A lysine on a helix of the epoxyqueuosine reductase QueH, from Dehalococcoides mccartyi, was the landmark of this site, surrounded by acidic and aromatic side chains of an antibody Fv. All structures and binding effects described here were computed by prediction, and none was measured.

Target sequence: MAPKLLLHGCCAHCTAYSFKYWQEQGFAVSVYWYNPNIHPFMEHQSRLEAMRKLSAEMGFELITEPSYHMAEYFKNVSANVDGRCRICFDMRLGQTAAYAAGHGYEYFSSSLFISPHQKHQDAVCSAEALAKETGVRFAYADLRKRYSDSRHITKPLDLYRQQYCGCVYSEYERFGKPNSPA

Starting Fv: VH: EVQLLESGGGLVQPGGSLRLSCAASGFTFSKYEMSWVRQAPGKGLEWVSDISSSGWTIYYADSVKGRFTISRDNSKNTLYLQMNSLRAEDTAVYYCARDRGLWSGFDFDYWGQGTTVTVSS VL: QAVLTQPASLSASPGASASLTCTLRSGINVGTYRIYWYQQKPGSPPQYLLRYKSDSNKQQGSGVPSRFSGSKDASANAGILLISGLQSEDEADYYCMIWYSKAYVFGGGTKLTVL

A model of the two together, with the target as the first chain:
């Protein structure tokens, strides 16, 4: 029996190669969507629709969380915006590990570990702590050197292309900061 | 076969320092969490510290926080415990224990023979 | 109050069964924890016996005889190590352990005597 792995999908562009990688390692992989960090709601829906298209194209099971939980994201982050990335990882990976524990997945991982733009060590530390708390094993591979392979899979599919990490704080950091006085 | 061999124990005065090492073989060291567990003479087991396979997640028992530092060198298959500001109550046999791995293994499924630390004037 | 409490000693006859308890502090529910068990003989390091969370989530240590088994008593808020068909070599100290509040916590241990 192939061991079951629940793969948190942060976006379609990161998931494509991450899914392929874990499938090639011999896992029965399902992709789990829980991203309360993506704002506004229409941006979340655009990224989710891209993931649904990828699921149909690649044939993987996509499990979606019934609630978006945007309000809970802001409750957890608002007191420490500078440290928000670890909180965000704890929320998304925590839900993934909890779902895995409750539904017979021996392993969990995330497409976050292919992204060159994420705080990689913070995400690993979050997953390691969650594995210890839940008893579910954290399947880790540093896939950052394979990000272009994931983009190679998704480019022909004409999927919605995100322009910032996901949260309104990251949107402002990318687009809203003045470069010089007017 | 899994083997864990501790070294670096000895007699030290209160306030002194020691560095323990644990040489690992027979498994892929970099895939496993590792712990130190100690046992004072005639007493039970007391967990000391744990380090994740990456080395990035570390836990300490409250009794040793700020005085002990766990580390690992995955290229040398070696676990370390730097013990500073030693006290008489740190006197114990110190065991290296293999913790959960990424693929297999369970918490403290293999133990070394231990190395003895004695803190005495 | 100790997180895990074990009786200091227990005696049983060869061929009989011994039931070793590991009681969790009031306010900590045994049902949600993986309970680990270790055997230690004099002059030797501990050896891993088994882990038990539920009948569908348990694991026997490599080379550990099937006469060692784990269970839980929910009404006593306790993990149980059952040793059946006791043999003289089963005389040892037995420790339970859990991961609790970002720490591994051991019980005080039970000395099992086989008379």
């Amino acid at each position: 029996m192939a061991p079951k792995l629940l793969l948190h999908g942060c976006c379609a562009h990161c998931t494509a190669y991450s899914f392929k990688y874990w499938q090639e390692q011999g896992f029965a992989v399902s992709v789990y969507w829980y991203n309360p960090n993506i704002h506004p709601f229409m941006e979340h829906q655009s990224r989710l629709e891209a993931m649904r298209k990828l699921s149909a194209e690649m044939g993987f099971e996509l499990i979606t969380e019934p609630s978006y939980h945007m309000a809970e994201y802001f409750k957890n982050v608002s007191a420490n915006v500078d440290g928000r990335c670890r909180i965000c990882f704890d929320m998304r990976l925590g839900q993934t590990a909890a779902y895995a524990a409750g539904h017979g997945y021996e392993y969990f991982s995330s497409s976050l570990f292919i992204s060159p733009h994420q705080k990689h060590q913070d995400a690993v530390c979050s997953a390691e702590a969650l594995a210890k708390e839940t008893g579910v094993r954290f399947a880790y591979a540093d896939l950052r050197k394979r990000y272009s392979d994931s983009r190679h899979i998704t480019k022909p599919l004409d999927l919605y292309r995100q322009q910032y990490c996901g949260c309104v704080y990251s949107e402002y950091e990318r687009f809203g900061k003045p470069n010089s006085p007017a | 076969e899994v083997q864990l061999l501790e070294s670096g124990g000895g007699l030290v005065q209160p306030g002194g320092s020691l560095r323990l090492s644990c040489a690992a073989s027979g498994f892929t060291f970099s895939k496993y969490e590792m712990s130190w567990v100690r046992q004072a003479p005639g007493k039970g087991l007391e967990w000391v510290s744990d380090i994740s396979s990456s080395g990035w997640t570390i836990y300490y028992a409250d009794s040793v926080k700020g005085r002990f530092t766990i580390s690992r060198d995955n290229s040398k298959n070696t676990l370390y415990l730097q013990m500073n500001s030693l006290r008489a109550e740190d006197t114990a046999v110190y065991y290296c224990a293999r913790d959960r791995g990424l693929w297999s293994g369970f918490d403290f499924d293999y133990w070394g023979q231990g190395t003895t630390v004695t803190v005495s004037s | 109050q100790a997180v895990l409490t074990q009786p200091a000693s227990l005696s049983a006859s060869p061929g009989a069964s011994a039931s070793l308890t590991c009681t969790l502090r009031s306010g900590i529910n045994v049902g949600t924890y993986r309970i680990y068990w270790y055997q230690q003989k004099p002059g030797s390091p501990p050896q891993y016996l088994l882990r038990y969370k539920s009948d569908s989530n348990k694991q026997q240590g490599s080379g550990v005889p099937s006469r060692f088994s784990g269970s839980k008593d929910a009404s006593a808020n306790a993990g149980i190590l059952l040793i059946s068909g006791l043999q003289s070599e089963d005389e040892a100290d037995y420790y339970c352990m859990i991961w609790y509040s970002k720490a591994y916590v051991f019980g005080g241990g039970t000395k099992l005597t086989v008379l």

Antibody residues carry H: or L: for the heavy or light chain, and target residues have no prefix. Numbering runs sequentially along each chain.

In the starting model, that lysine, Lys132, formed salt bridges with H:Glu33, H:Asp50 and H:Asp99 and also met H:Tyr59, L:Trp99 and L:Tyr104. CDR-H2 lay along the helix from His120 to Glu128, while CDR-H3 followed the loop around Arg137. Each variant was built on the current lead, initially this Fv, and compared with it.

## Variant 1: H:D99Y

H:D99Y against the current lead gave a large advantage in predicted binding to the lead. The aspartate, in CDR-H3, had paired with Lys132, and with tyrosine there the Fv could not be placed reliably on the target. A bulky neutral ring probably fitted poorly in the acidic cluster around the lysine.

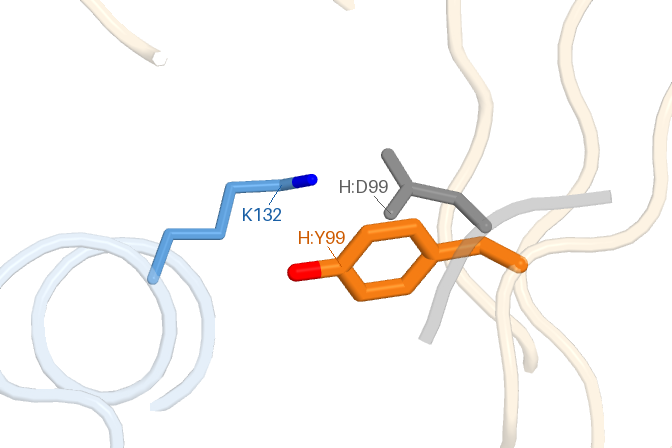
H:D99Y beside Lys132, with the old side chain in gray, the new one in orange and the target in blue. The close-ups each come from a single predicted structure, whose polar contacts are dashed; the text goes by what most predictions agree on, which may be fewer bonds.

## Variant 2: H:T57F

When H:T57F was modeled, the complex was strongly destabilized, and the mutation was dropped. The CDR-H2 threonine had rested against Glu128 and hydrogen-bonded to it. Phenylalanine has no hydroxyl and needs much more room. Either difference could have mattered, but no dependable binding geometry emerged to distinguish them.

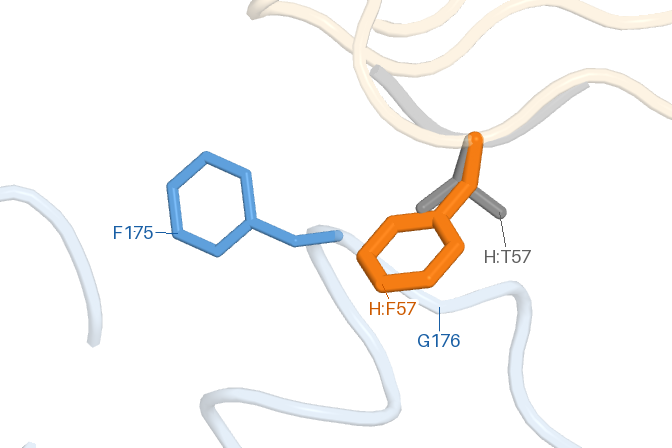
H:T57F with Phe175 and Gly176, the previous binder superimposed on the new pose.

## Variant 3: H:F106E

Under H:F106E, predicted affinity moved upward, and this variant became the current lead. Both the old and the new CDR-H3 side chains only grazed Arg137. H:Arg100 began to pack against that arginine, while the H:Asp99 salt bridge and hydrogen bonds to the backbone of Ala131 and Thr134 disappeared.

An acid plausibly suited this spot because Arg137 and H:Arg100 placed positive charges close together. The gain despite the missing H:Asp99 bridge also suggested that H:D99Y had cost more than an ion pair.

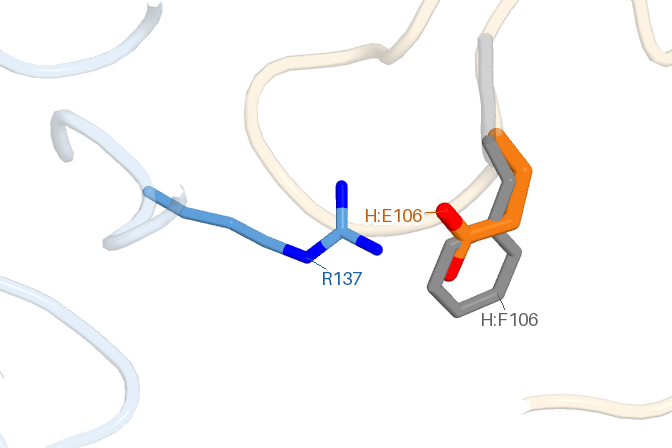
H:F106E shown with Arg137.

## Variant 4: H:D107A and H:Y110I

H:D107A with H:Y110I roughly tied with the current lead in predicted binding, and neither was kept. These CDR-H3 positions had no persistent contact with the target before or after. Elsewhere, the H:Asp99 bridge and the Ala131 hydrogen bond returned and H:Leu102 met Tyr140, but H:Tyr59 lost its packing on Lys132 and H:Arg100 its packing on Arg137. These shifts may have balanced out.

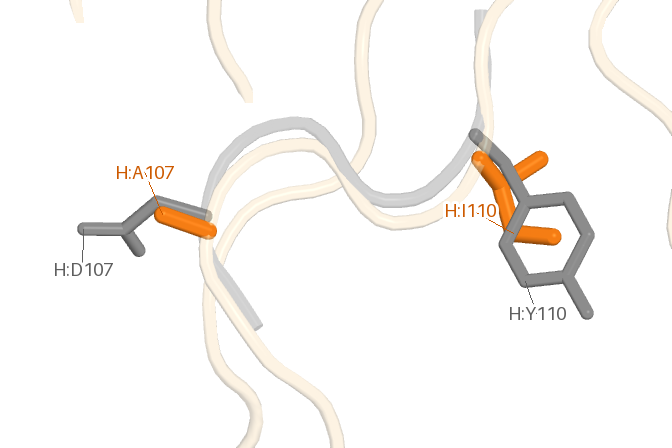
H:D107A and H:Y110I, with no target residue near enough to draw.

## Variant 5: H:K31D, H:L102Y and L:T32K

When H:K31D, H:L102Y and L:T32K were modeled together, the stability of the complex was essentially unaffected, so the lead stood. H:Leu102 in CDR-H3 had only brushed Tyr107, Arg137 and Phe138, whereas tyrosine lay against Phe138 and Tyr140 and hydrogen-bonded to Glu128. The other mutations, in CDR-H1 and CDR-L1, made no lasting contact.

Other contacts shifted too: H:Trp56 reached Cys125, for example, while H:Thr57 stopped packing on Glu128. The tyrosine's richer contacts brought no net benefit in this combination.

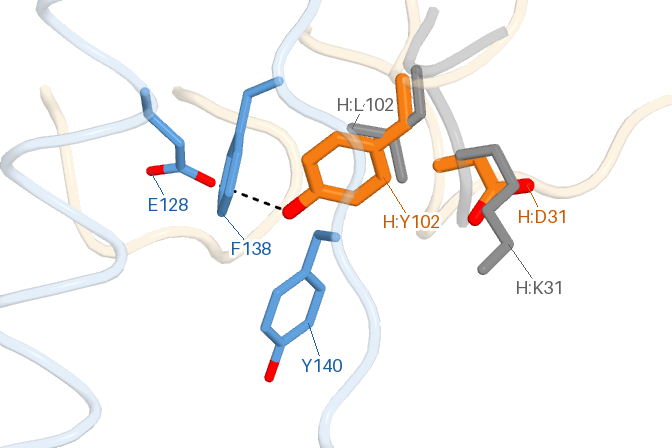
H:L102Y and H:K31D shown with Glu128, Phe138 and Tyr140.

## Variant 6: H:K31H and H:S104K

Under H:K31H and H:S104K, predicted affinity hardly moved, and the pair was set aside. H:His31 did not engage the target. In CDR-H3, H:Lys104 kept the hydrogen bond that serine had made to Arg137, and because that bond used the backbone, the side chain may have mattered little. The H:Asp99 bridge returned and L:Arg34 added bonds to the target backbone, while CDR-H2 lost some packing on His120 and Glu128.

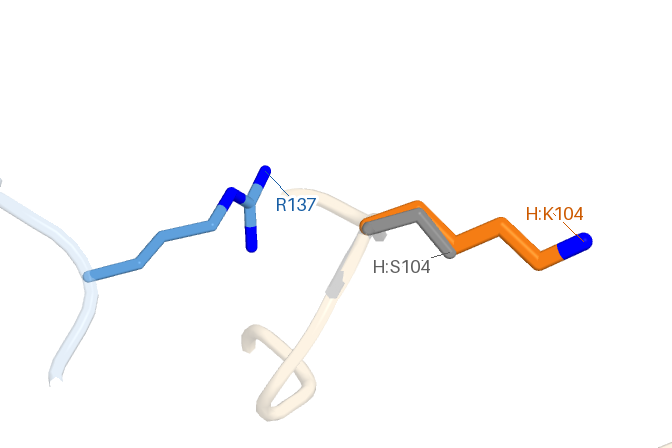
H:S104K shown with Arg137.

## Variant 7: H:E106D and L:N57D

Between H:E106D with L:N57D and the current lead, the predicted advantage went to the lead. The shorter H:Asp106 lost the light contact with Arg137, and the CDR-L2 position made no regular contact in either form. H:Arg100 left Gly135 and bonded to the backbone of Ala131 and Lys132, while H:Tyr59 lost its packing on that lysine. Glutamate's extra reach may have been important, although the light-chain mutation could also have contributed.

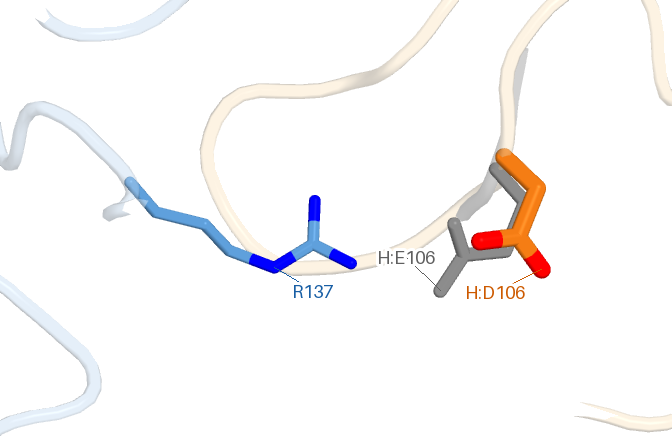
H:E106D shown with Arg137.

## Variant 8: H:S30K and H:S54T

When H:S30K and H:S54T were modeled, the complex was slightly stabilized, and both entered the current lead. In CDR-H2, threonine preserved serine's hydrogen bond to Glu128 and added packing against Tyr140. The CDR-H1 position stayed out of contact. Adding a methyl group while keeping the hydroxyl was the likelier source of this small gain, but it was not tested alone.

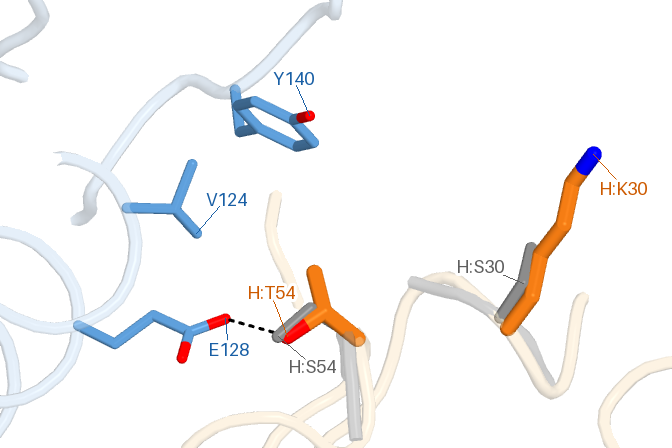
H:S54T and H:S30K shown with Val124, Glu128 and Tyr140.

## Variant 9: H:W56Q

Under H:W56Q, predicted affinity fell steeply, and the tryptophan stayed. Its ring, projecting from CDR-H2, had covered His120, Gln121 and Val124. Glutamine contacted only Gln121, though it formed a hydrogen bond there. Nearby, H:Thr54 lost its packing on Tyr140 and H:Thr57 its packing on Glu128. A flexible amide apparently could not replace a broad aromatic surface on this helix.

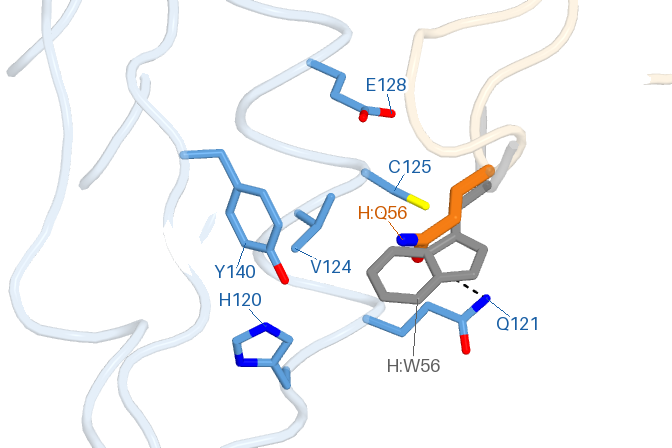
H:W56Q shown with His120, Gln121, Val124, Cys125, Glu128 and Tyr140.

## Variant 10: H:K30S, H:K31D and H:D107E

H:K30S, H:K31D and H:D107E against the current lead gave the predicted advantage to the variant. All were carried forward, restoring the original H:Ser30. None of these positions held a steady contact with the target, but H:Trp103 gained packing on Ala139 and L:Arg34 a hydrogen bond to the Glu133 backbone.

The benefit was presumably indirect, perhaps from a more negative CDR-H1 or an adjusted CDR-H3. The contacts did not show which mutation was responsible.

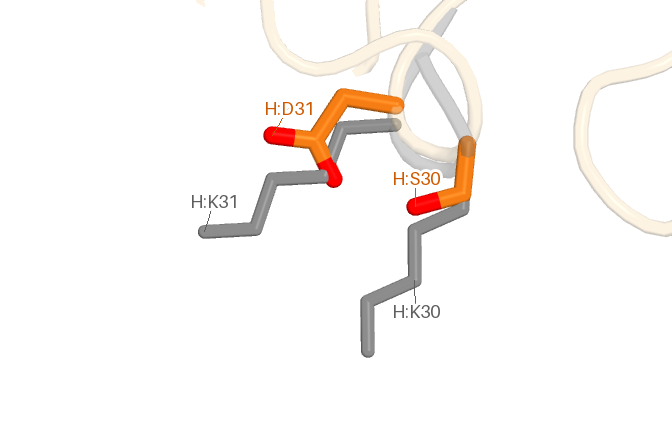
H:K30S and H:K31D, with no target residue within drawing range.

## Variant 11: H:T54V, H:E107D and L:T32K

When H:T54V, H:E107D and L:T32K were modeled, the complex was destabilized, and the lead was retained. Valine, similar to threonine in shape, still packed on Tyr140 but had no hydroxyl for Glu128. H:Ser52 and H:Thr57 also stopped packing on that glutamate, as did H:Arg100 on Gly135. The other mutated positions remained out of contact. The missing hydrogen bond was a plausible cause, though not an isolated one.

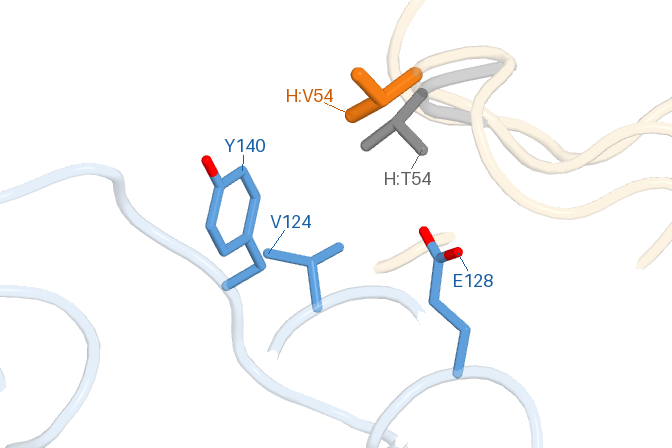
H:T54V shown with Val124, Glu128 and Tyr140.

## Variant 12: H:L102I, H:E107D and L:T32K

Under H:L102I, H:E107D and L:T32K, predicted affinity moved downward, and the set was discarded. Isoleucine skimmed Tyr107, Arg137 and Phe138 as leucine had, along with Ala139, and no other contact changed. The contacts therefore did not explain the decline. Since this variant shared H:E107D and L:T32K with the previous one, the valine there may not have been solely to blame.

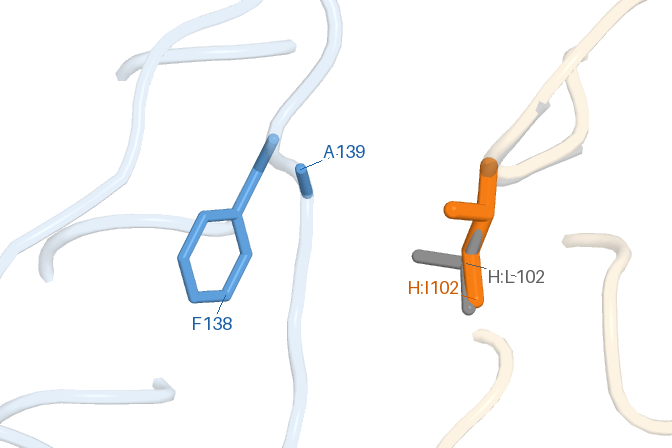
H:L102I shown with Phe138 and Ala139.

## Variant 13: L:T32K

L:T32K alone against the current lead was a tie in predicted binding, and it was not adopted. Neither side chain at this CDR-L1 position engaged the target. That shifted suspicion for the two preceding losses toward H:E107D, although H:T54V and H:L102I could each have carried a cost of its own.

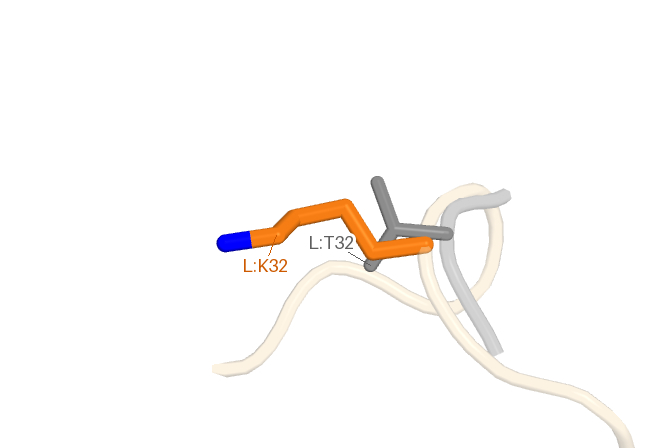
L:T32K, with no target residue close enough to show.

## Variant 14: H:S52K and L:R34W

When H:S52K and L:R34W were modeled, the complex was severely destabilized, and the lead was unchanged. H:Ser52 in CDR-H2 had hydrogen-bonded to Glu128. L:Arg34 in CDR-L1 had bonded to the backbone of Lys132, Glu133 and Thr134 and rested on Gly135.

The variant had no trustworthy placement on the target. Lysine may have been too long for serine's place despite a charge complementary to Glu128, and tryptophan cannot reproduce arginine's array of hydrogen-bond donors. Either mutation, or both, could have been responsible.

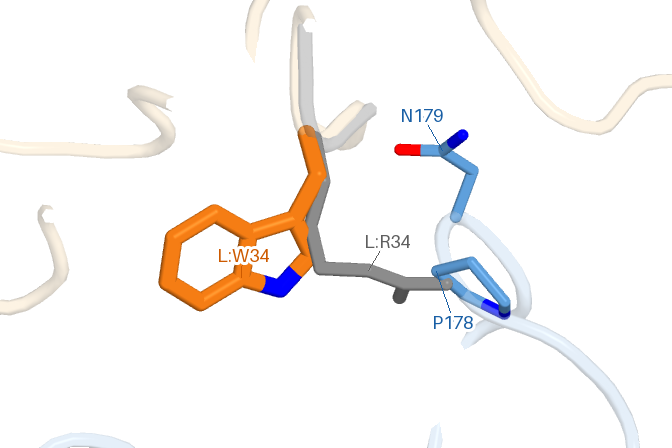
L:R34W with Pro178 and Asn179, the previous binder superimposed on the new pose.

## The final design and the site's preferences

Variant 10 was the best design overall, with far better predicted binding than the starting Fv.

Final Fv: VH: EVQLLESGGGLVQPGGSLRLSCAASGFTFSDYEMSWVRQAPGKGLEWVSDISSTGWTIYYADSVKGRFTISRDNSKNTLYLQMNSLRAEDTAVYYCARDRGLWSGEEFDYWGQGTTVTVSS VL: QAVLTQPASLSASPGASASLTCTLRSGINVGTYRIYWYQQKPGSPPQYLLRYKSDSNKQQGSGVPSRFSGSKDASANAGILLISGLQSEDEADYYCMIWYSKAYVFGGGTKLTVL

It differed from the start by H:K31D, H:S54T, H:F106E and H:D107E. In its confidently modeled interface, H:Glu106 formed a salt bridge with Arg137, H:Asp99 paired with Lys132, and H:Trp103 packed against Trp22, Phe27, Tyr107 and Ala139.

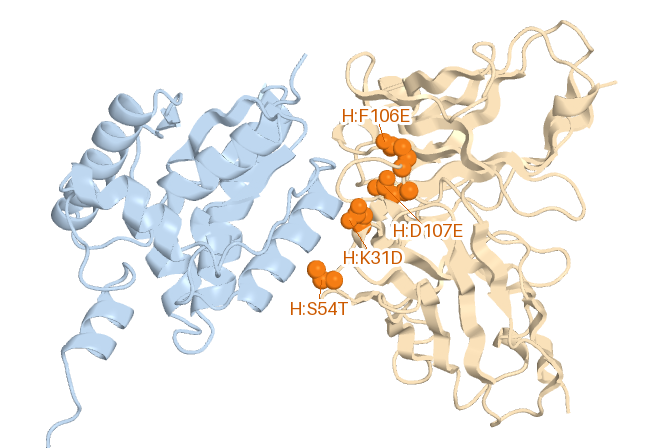
The whole final complex, with the target in pale blue, the binder in pale orange and side chains that differ from the start as orange spheres.

The predictions favored a binder that enclosed Lys132 with acids (H:Glu33, H:Asp50, H:Asp99) and aromatics (H:Tyr59, L:Trp99, L:Tyr104), and offered Glu128 small hydroxyl side chains (H:Ser52, H:Thr54, H:Thr57). H:Trp56 and H:Trp103 supplied broad packing surfaces, while L:Arg34 and H:Arg100 donated hydrogen bonds to the target backbone. Arg137 was best met by the CDR-H3 backbone together with the long acid H:Glu106. Away from direct contact, H:Ser30, H:Asp31 and H:Glu107 were favored as a set.

The predictions argued most strongly against large rings in place of H:Asp99 or H:Thr57, a smaller polar residue in place of H:Trp56, and bulkier replacements for H:Ser52 and L:Arg34 together.